User: What chemical problem does this site on the MarR family transcriptional regulator from Methanogenium pose for a nanobody?

Model: Its helices mix nonpolar side chains with many charged ones, mostly acidic. A binder has to cover the greasy surface without burying charges that lack partners. All structures and binding changes here are computed, not measured.

User: These are the sequences, each numbered sequentially rather than by an antibody scheme.

Target: MDVPLPSDLPPGALISIIYRSRNRILGEWASQAGIPVAVMSPLIYLAKHPGATQDEISRRMMIDKAAVARAIRQLEDGGYLTRIPDEANRRRYCISLTEAGIRLAEDAIAASDELDRTITTDVPQEAVPYLLPLLRSMAYTSSIVAKNRDIPGNDTDNTDTFN

Starting nanobody: QVQLQESGGGLVQAGGSLRLSCAASGTDDIVNDMGWYRQAPGKEREFVAAISLLGITKYADSVKGRFTISRDNAKNTVYLQMNSLKPEDTAVYYCAVELRRRGSEETYDYWGQGTQVTVSS

Folding the sequences together gives this model.
Amino acid sequence: MDVPLPSDLPPGALISIIYRSRNRILGEWASQAGIPVAVMSPLIYLAKHPGATQDEISRRMMIDKAAVARAIRQLEDGGYLTRIPDEANRRRYCISLTEAGIRLAEDAIAASDELDRTITTDVPQEAVPYLLPLLRSMAYTSSIVAKNRDIPGNDTDNTDTFN
Amino acid sequence: QVQLQESGGGLVQAGGSLRLSCAASGTDDIVNDMGWYRQAPGKEREFVAAISLLGITKYADSVKGRFTISRDNAKNTVYLQMNSLKPEDTAVYYCAVELRRRGSEETYDYWGQGTQVTVSS
């Protein structure tokens, strides 16, 4: 009864379908867990990178700064993280999860892992070992290209960097 | 220590309904998949239904349309609503859960003690 996807969808459309579908499913899980789905990526990042700053999360996960700030405030209000002023730069904070935050992140990781397993069920067996490396390569390249467009005056074709 | 509390079994007339439940407790581990298997006398244990952490369900062909699995993640409890019961559904029904250790990708299975379901003609 399910209609298959059109056979002529380009890679960008397929990426968008995967992204929206993942967010819908994780949104239902997050609602049951009492958190906004938007906090999941910052939460999981902090579980793996204790002491990260808001800037680091925004840069590494390609989430705009205002959205990261909202997610961090929501997690802090829920008792899931603490922030400590950076001794080297008192205008920024190093962020670490509380014990409750670590447990919530572990729950979120389990949900994310299950979803990723579910949506890859029909990937051909011979392709499975290449899936993660391919996705990592595309994620890396797209993030670099996006960041280079955001830097004003980033033009290296006339600059000698071997001085 | 993991504990599974199964309930809802019993004797019922053909065409009737029963609702099984199984609550997982005694552990800090994450309860991933939850499900039901059954074993009739002299037969091998067979899969009935399962539901993932995300609510994704699977059913054996023999129970599709008659049985419905659901879970309450806040209570770590799985339910099996069994409608239109047939004598062939008579078996011991076992709750099974897949657990994930915190801070790890390690998983392990834990089985309930079973509850008897008997469907009379």

Is D28L+R102L an upgrade over the start?

Model: No, it is predicted to be a large downgrade. At the start, binder Asp28 in CDR1 forms a salt bridge with target Arg103, while binder Arg102 in CDR3 bridges to target Glu106 and Asp107. Leucines can make none of these bonds, and the variant has no reliable pose.

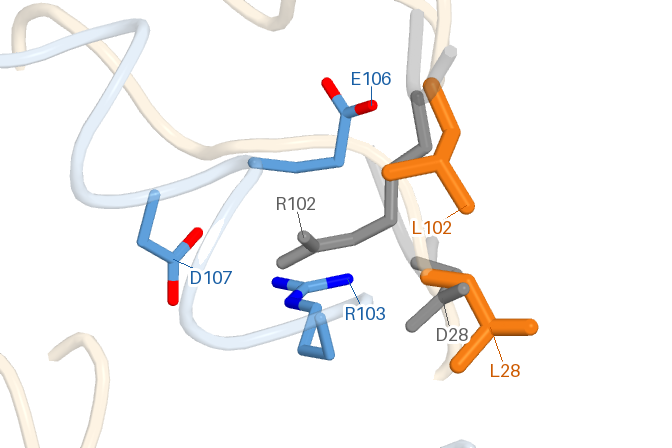
D28L+R102L near target Arg103, Glu106 and Asp107, with old side chains gray, new ones orange and target residues blue. The close-ups each come from a single predicted structure, whose polar contacts are dashed; the text goes by what most predictions agree on, which may be fewer bonds.

User: What would you expect D33E+L54G to do to binding?

Model: Probably weaken it greatly. Binder Leu54 in CDR2 nestles among target Ile25, Trp29, Ala111, Glu114 and Leu115, a mostly nonpolar patch that glycine cannot fill. Glutamate at binder position 33 retains a negative charge that lay near target Glu114. No dependable pose emerges, and either change could be responsible.

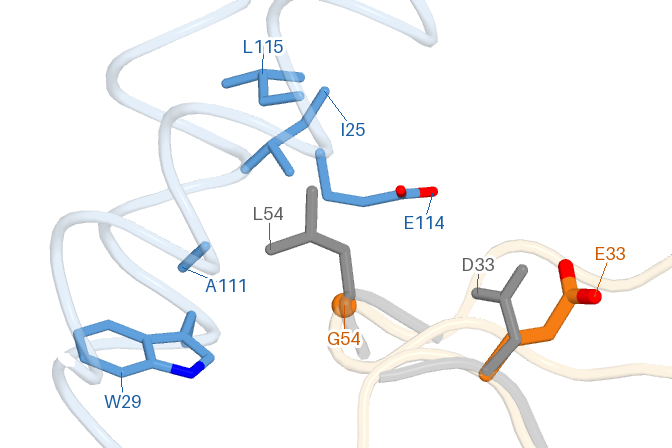
D33E+L54G laid onto the earlier pose, with target Ile25, Trp29, Ala111, Glu114 and Leu115.

User: Does N32L+E105S make a better or a worse binder?

Model: A better one, by prediction, and it becomes the best design so far. Binder residue 32 only grazes target Ala110 before and after, and binder residue 105 has no lasting contact. Binder Ser52 and the backbones of Leu53 and Leu54 gain hydrogen bonds to target Glu114. Shedding an acid may suit this acidic surface, but the changed residues' contacts don't explain the gain.

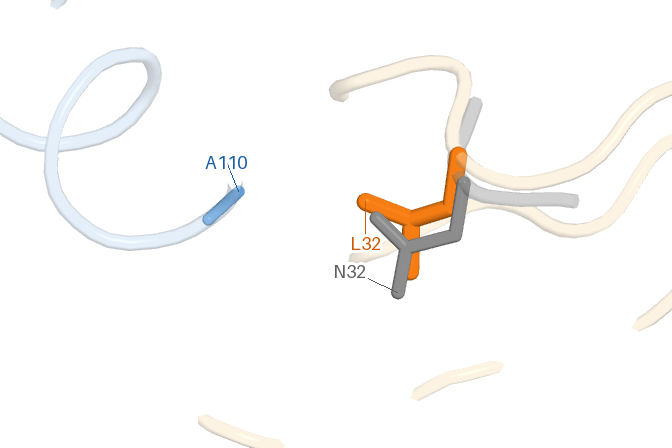
N32L beside target Ala110.

User: Is D28S+R102Y an upgrade over that design?

Model: No, a large predicted downgrade. Binder Tyr102 lies against target Ile102, Arg103 and Glu106 but lacks arginine's salt bridges, and binder Ser28 hardly reaches target Arg103. Binder Arg100 also loses its bridge to target Asp113. Aromatic contact seems a poor substitute for paired charges.

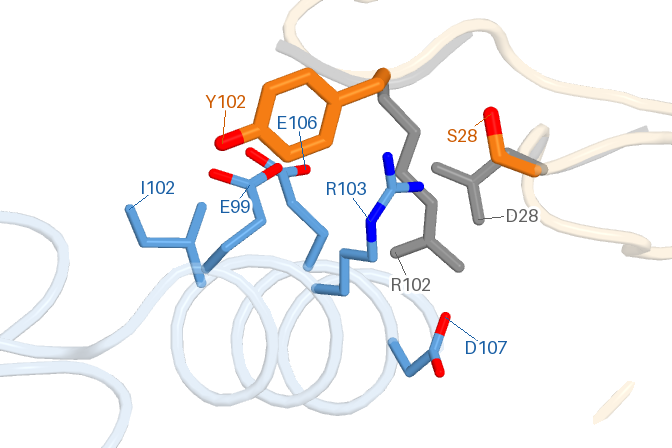
D28S+R102Y with target Ile102, Arg103, Glu106 and Asp107.

User: What should I56K+R102H do to binding?

Model: Probably weaken it sharply, with no trustworthy pose. Lysine puts a charge where binder Ile56 rested against target Thr118. Histidine, short and mostly neutral, is unlikely to reproduce binder Arg102's salt bridges.

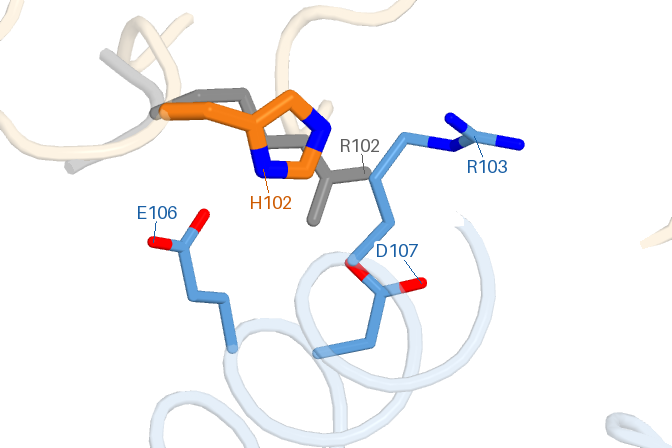
R102H near target Arg103, Glu106 and Asp107.

User: Is the binder better or worse with L32T+I56N?

Model: Neither; predicted binding stays comparable, so the changes are not kept. Binder Thr32 loses a faint contact with target Ala110, and binder Asn56 only skims target Glu114 and Thr118. The snug fit of isoleucine there appears dispensable.

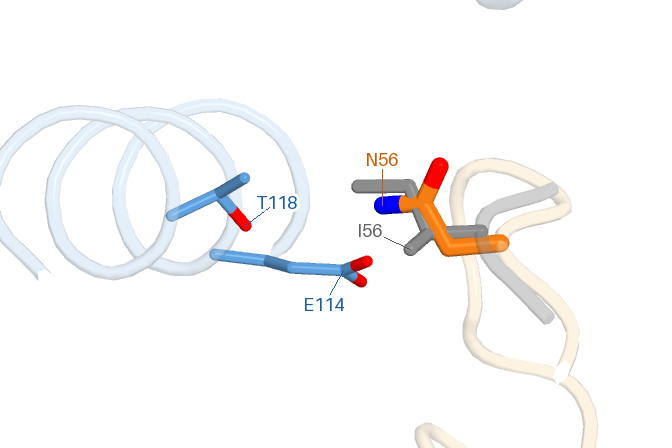
I56N beside target Glu114 and Thr118.

User: Is L53M an upgrade?

Model: Yes, a predicted upgrade, and it is carried forward. Like leucine, binder Met53 covers target Trp29, Ala110 and Ala111, although the CDR2 hydrogen bonds to target Glu114 disappear. The flexible, unbranched side chain may fit this nonpolar surface more closely.

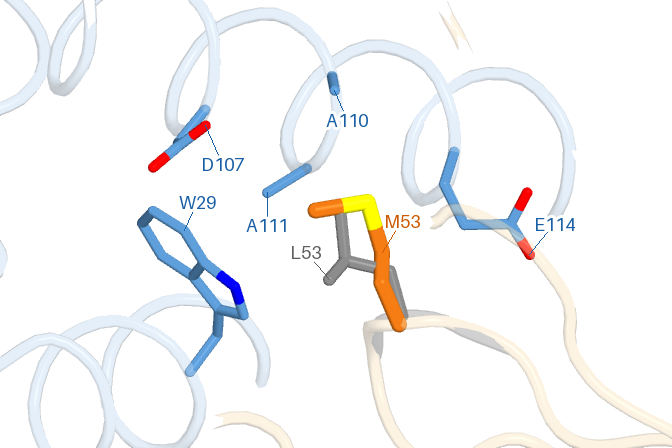
L53M with target Trp29, Ala110, Ala111 and Glu114.

User: What do you expect from D28T+M53L?

Model: Probably weaker binding. Binder Asp28 has only marginal contact with target Arg103 in the best design so far, and threonine has no steady contact at all. Leucine restores the hydrogen bonds to target Glu114 but undoes the previous favorable change, suggesting that fit at binder position 53 matters more than those bonds.

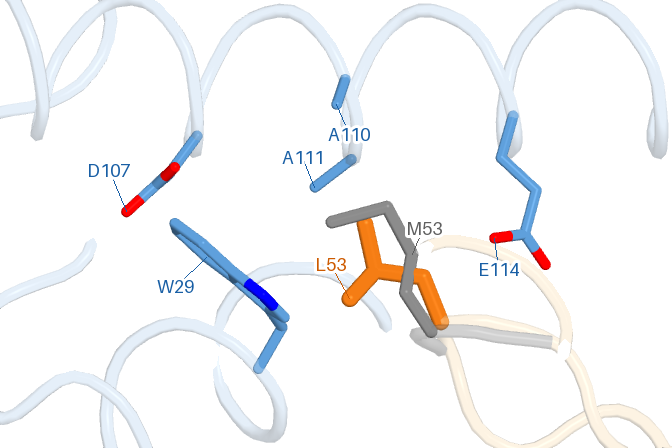
M53L with target Trp29, Ala110, Ala111 and Glu114.

User: Does L32M+D33V give a better or a worse binder?

Model: A better one in the predictions, and it is now the best design so far. Binder Met32 settles against target Ala110 and Glu114, where leucine had only a glancing contact. Binder Val33 removes a negative charge beside target Glu114. Binder Met53 now reaches that glutamate too, and binder Glu98, though close to it, gains a salt bridge with target Arg117. Closer packing and relieved repulsion could both contribute.

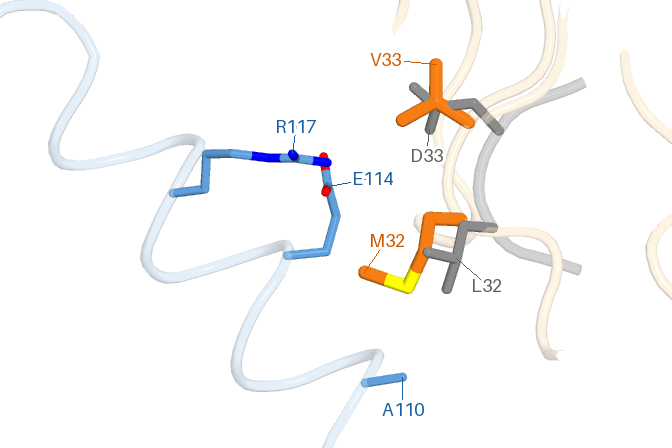
L32M+D33V with target Ala110, Glu114 and Arg117.

User: Is I30K+L54V an upgrade?

Model: No, a large predicted downgrade. Binder residue 30 trades contact with target Glu106 and Ala110 for a salt bridge to target Asp107. The shorter binder Val54 still meets target Ile25, Trp29 and Ala111 but no longer Glu114 or Leu115. Binder Asp28 also loses its bridge to target Arg103. The new charge pair apparently cannot offset these losses.

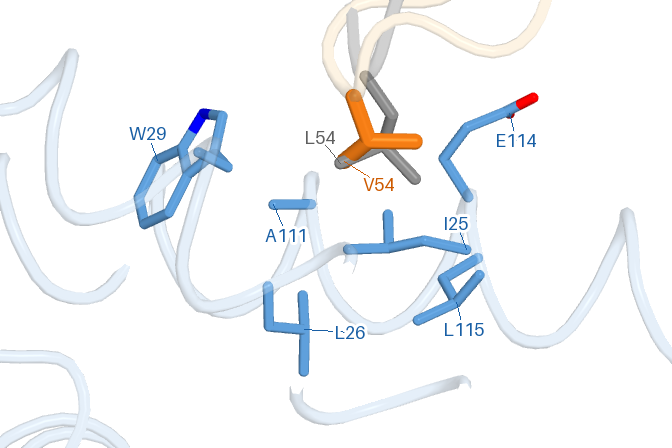
L54V among target Ile25, Trp29, Ala111, Glu114 and Leu115.

User: How would R100K+G103L affect binding?

Model: Probably weaken it. Binder Lys100 keeps the salt bridge to target Asp113 but loses arginine's contact with target Ala110. Binder Leu103 retains glycine's backbone hydrogen bond to target Glu106 and adds packing there, while both interface methionines lose touch with target Glu114. Preserving the polar bonds seems insufficient.

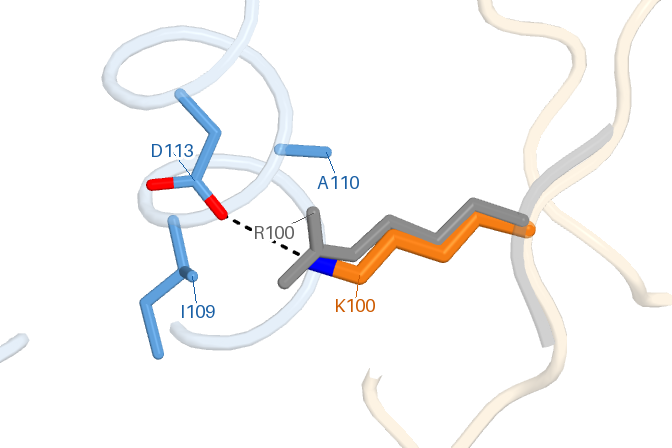
R100K near target Ile109, Ala110 and Asp113.

User: Does I30W+V33W make the binder better or worse?

Model: Much worse, as modelled. Binder Trp30 keeps isoleucine's contacts and adds a hydrogen bond to target Asp107. Binder Trp33 hydrogen-bonds to target Glu114, which valine only brushed. Yet binder Met32 and Arg100 lose contact with target Ala110, and binder Ser52 with target Glu114, so the bulky rings may displace their neighbors.

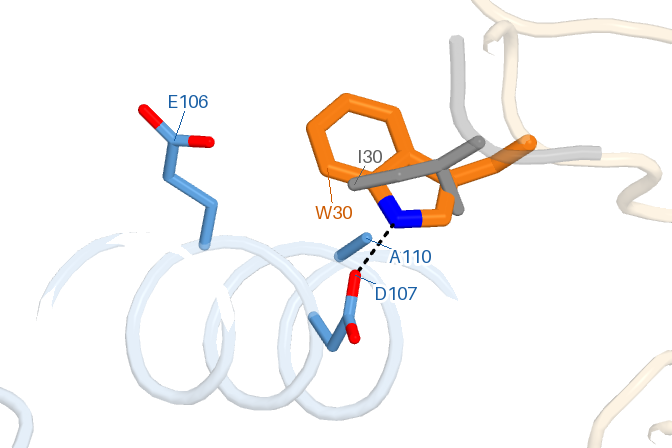
I30W with target Glu106, Asp107 and Ala110.

User: Is D28H+L54S an upgrade?

Model: No, it is a large downgrade by prediction, and its placement is uncertain. Histidine removes the acid that paired with target Arg103, while small, polar serine is ill suited to the greasy patch that binder Leu54 occupied.

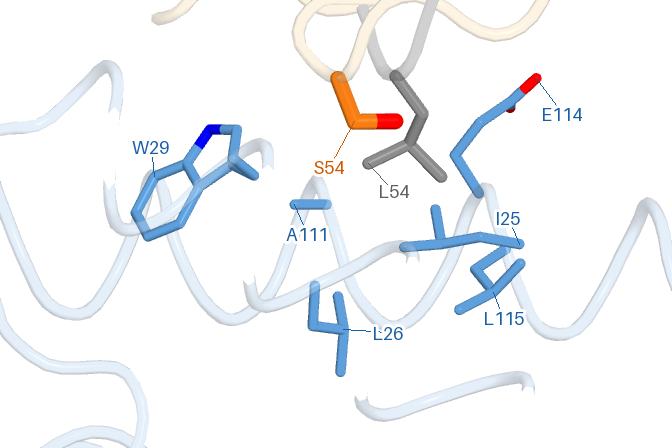
L54S near target Ile25, Trp29, Ala111, Glu114 and Leu115.

User: What would you expect of R102K?

Model: Probably weaker binding. Binder Lys102 stays positive but makes only light contact with target Arg103 and Glu106. It loses both salt bridges and the hydrogen bond to the backbone of target Arg103. This single change suggests that arginine's reach and broad, hydrogen-bonding tip matter beyond charge alone.

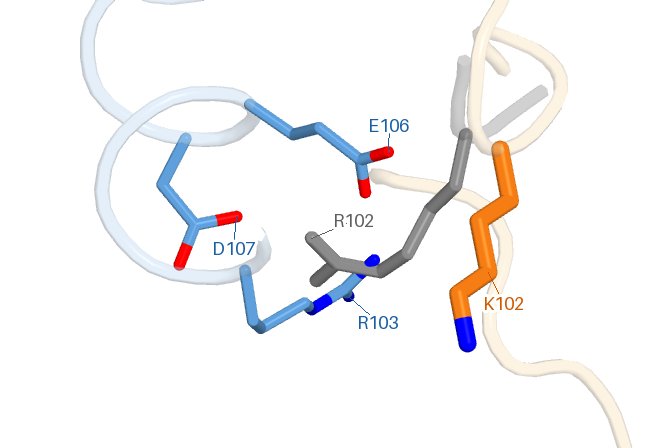
R102K near target Arg103, Glu106 and Asp107.

User: Is the binder better or worse with L54Y+R100D?

Model: Far worse in the predictions, with no convincing pose. Tyrosine may be too large for binder Leu54's niche, and aspartate at binder position 100 would repel target Asp113, which arginine attracted. Their effects cannot be separated.

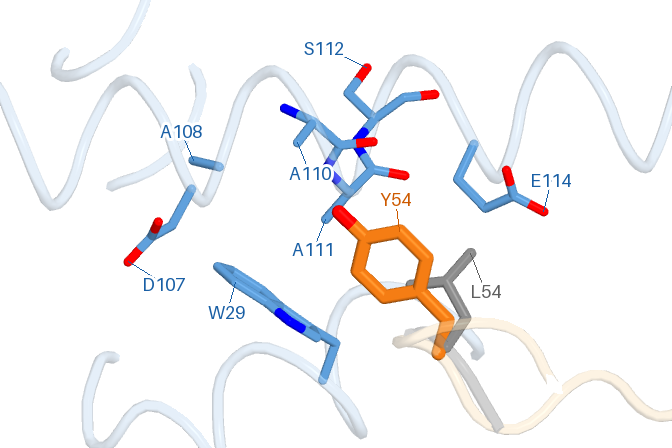
L54Y laid onto the earlier pose, with target Trp29, Ala110, Ala111 and Glu114.

User: Is D28E an upgrade?

Model: No, it is predicted to be a sideways move, so aspartate stays. Binder Glu28 forms the same salt bridge with target Arg103, suggesting that either length of acid serves.

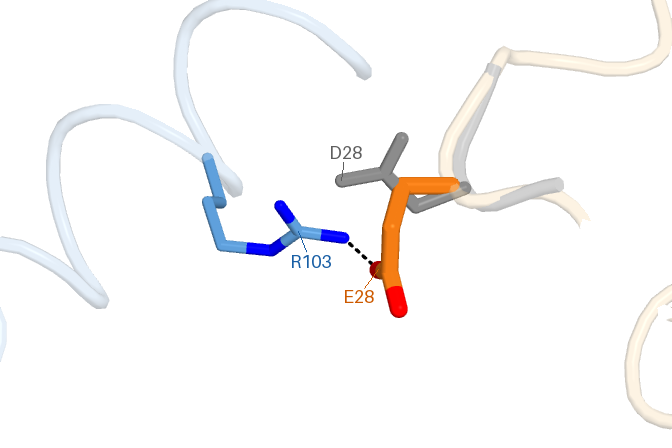
D28E beside target Arg103.

User: Which design is best overall?

Model: The one carrying N32M+D33V+L53M+E105S. Its predicted binding is far better than the start's, and its interface is modelled with confidence.

Final nanobody: QVQLQESGGGLVQAGGSLRLSCAASGTDDIVMVMGWYRQAPGKEREFVAAISMLGITKYADSVKGRFTISRDNAKNTVYLQMNSLKPEDTAVYYCAVELRRRGSSETYDYWGQGTQVTVSS

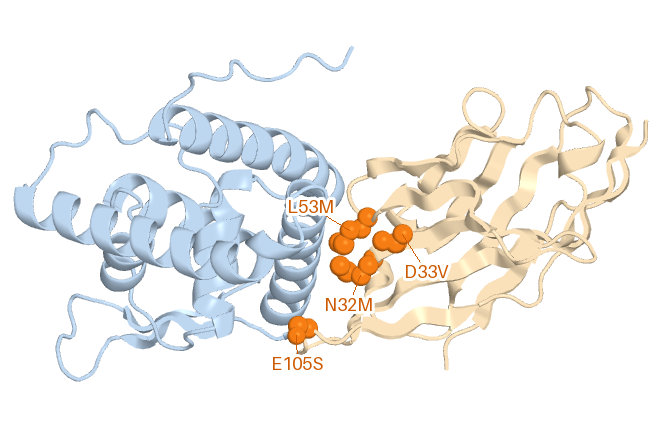
The whole final complex, with the target pale blue, the binder pale orange and side chains that differ from the start as orange spheres.

User: What does this target want from a binder?

Model: The predictions favor a nonpolar center flanked by matched charges. In the center, binder Met53 and Leu54 cover the patch around target Trp29 and Ala111, with binder Ile30 and Met32 against target Ala110 and a small, uncharged residue at binder position 33. Around it, they favor binder Arg102 for target Glu106 and Asp107, binder Arg100 for target Asp113, and either acid at binder position 28 for target Arg103. Binder Glu98 adds a bridge to target Arg117, while binder position 56 tolerates asparagine.

The clearest single-change evidence supports methionine at binder position 53 and arginine at 102. Evidence from paired changes is less certain, but it argues against shrinking or enlarging binder Leu54, crowding CDR1 with tryptophans, removing the charged partners, or giving up close packing for extra polar bonds.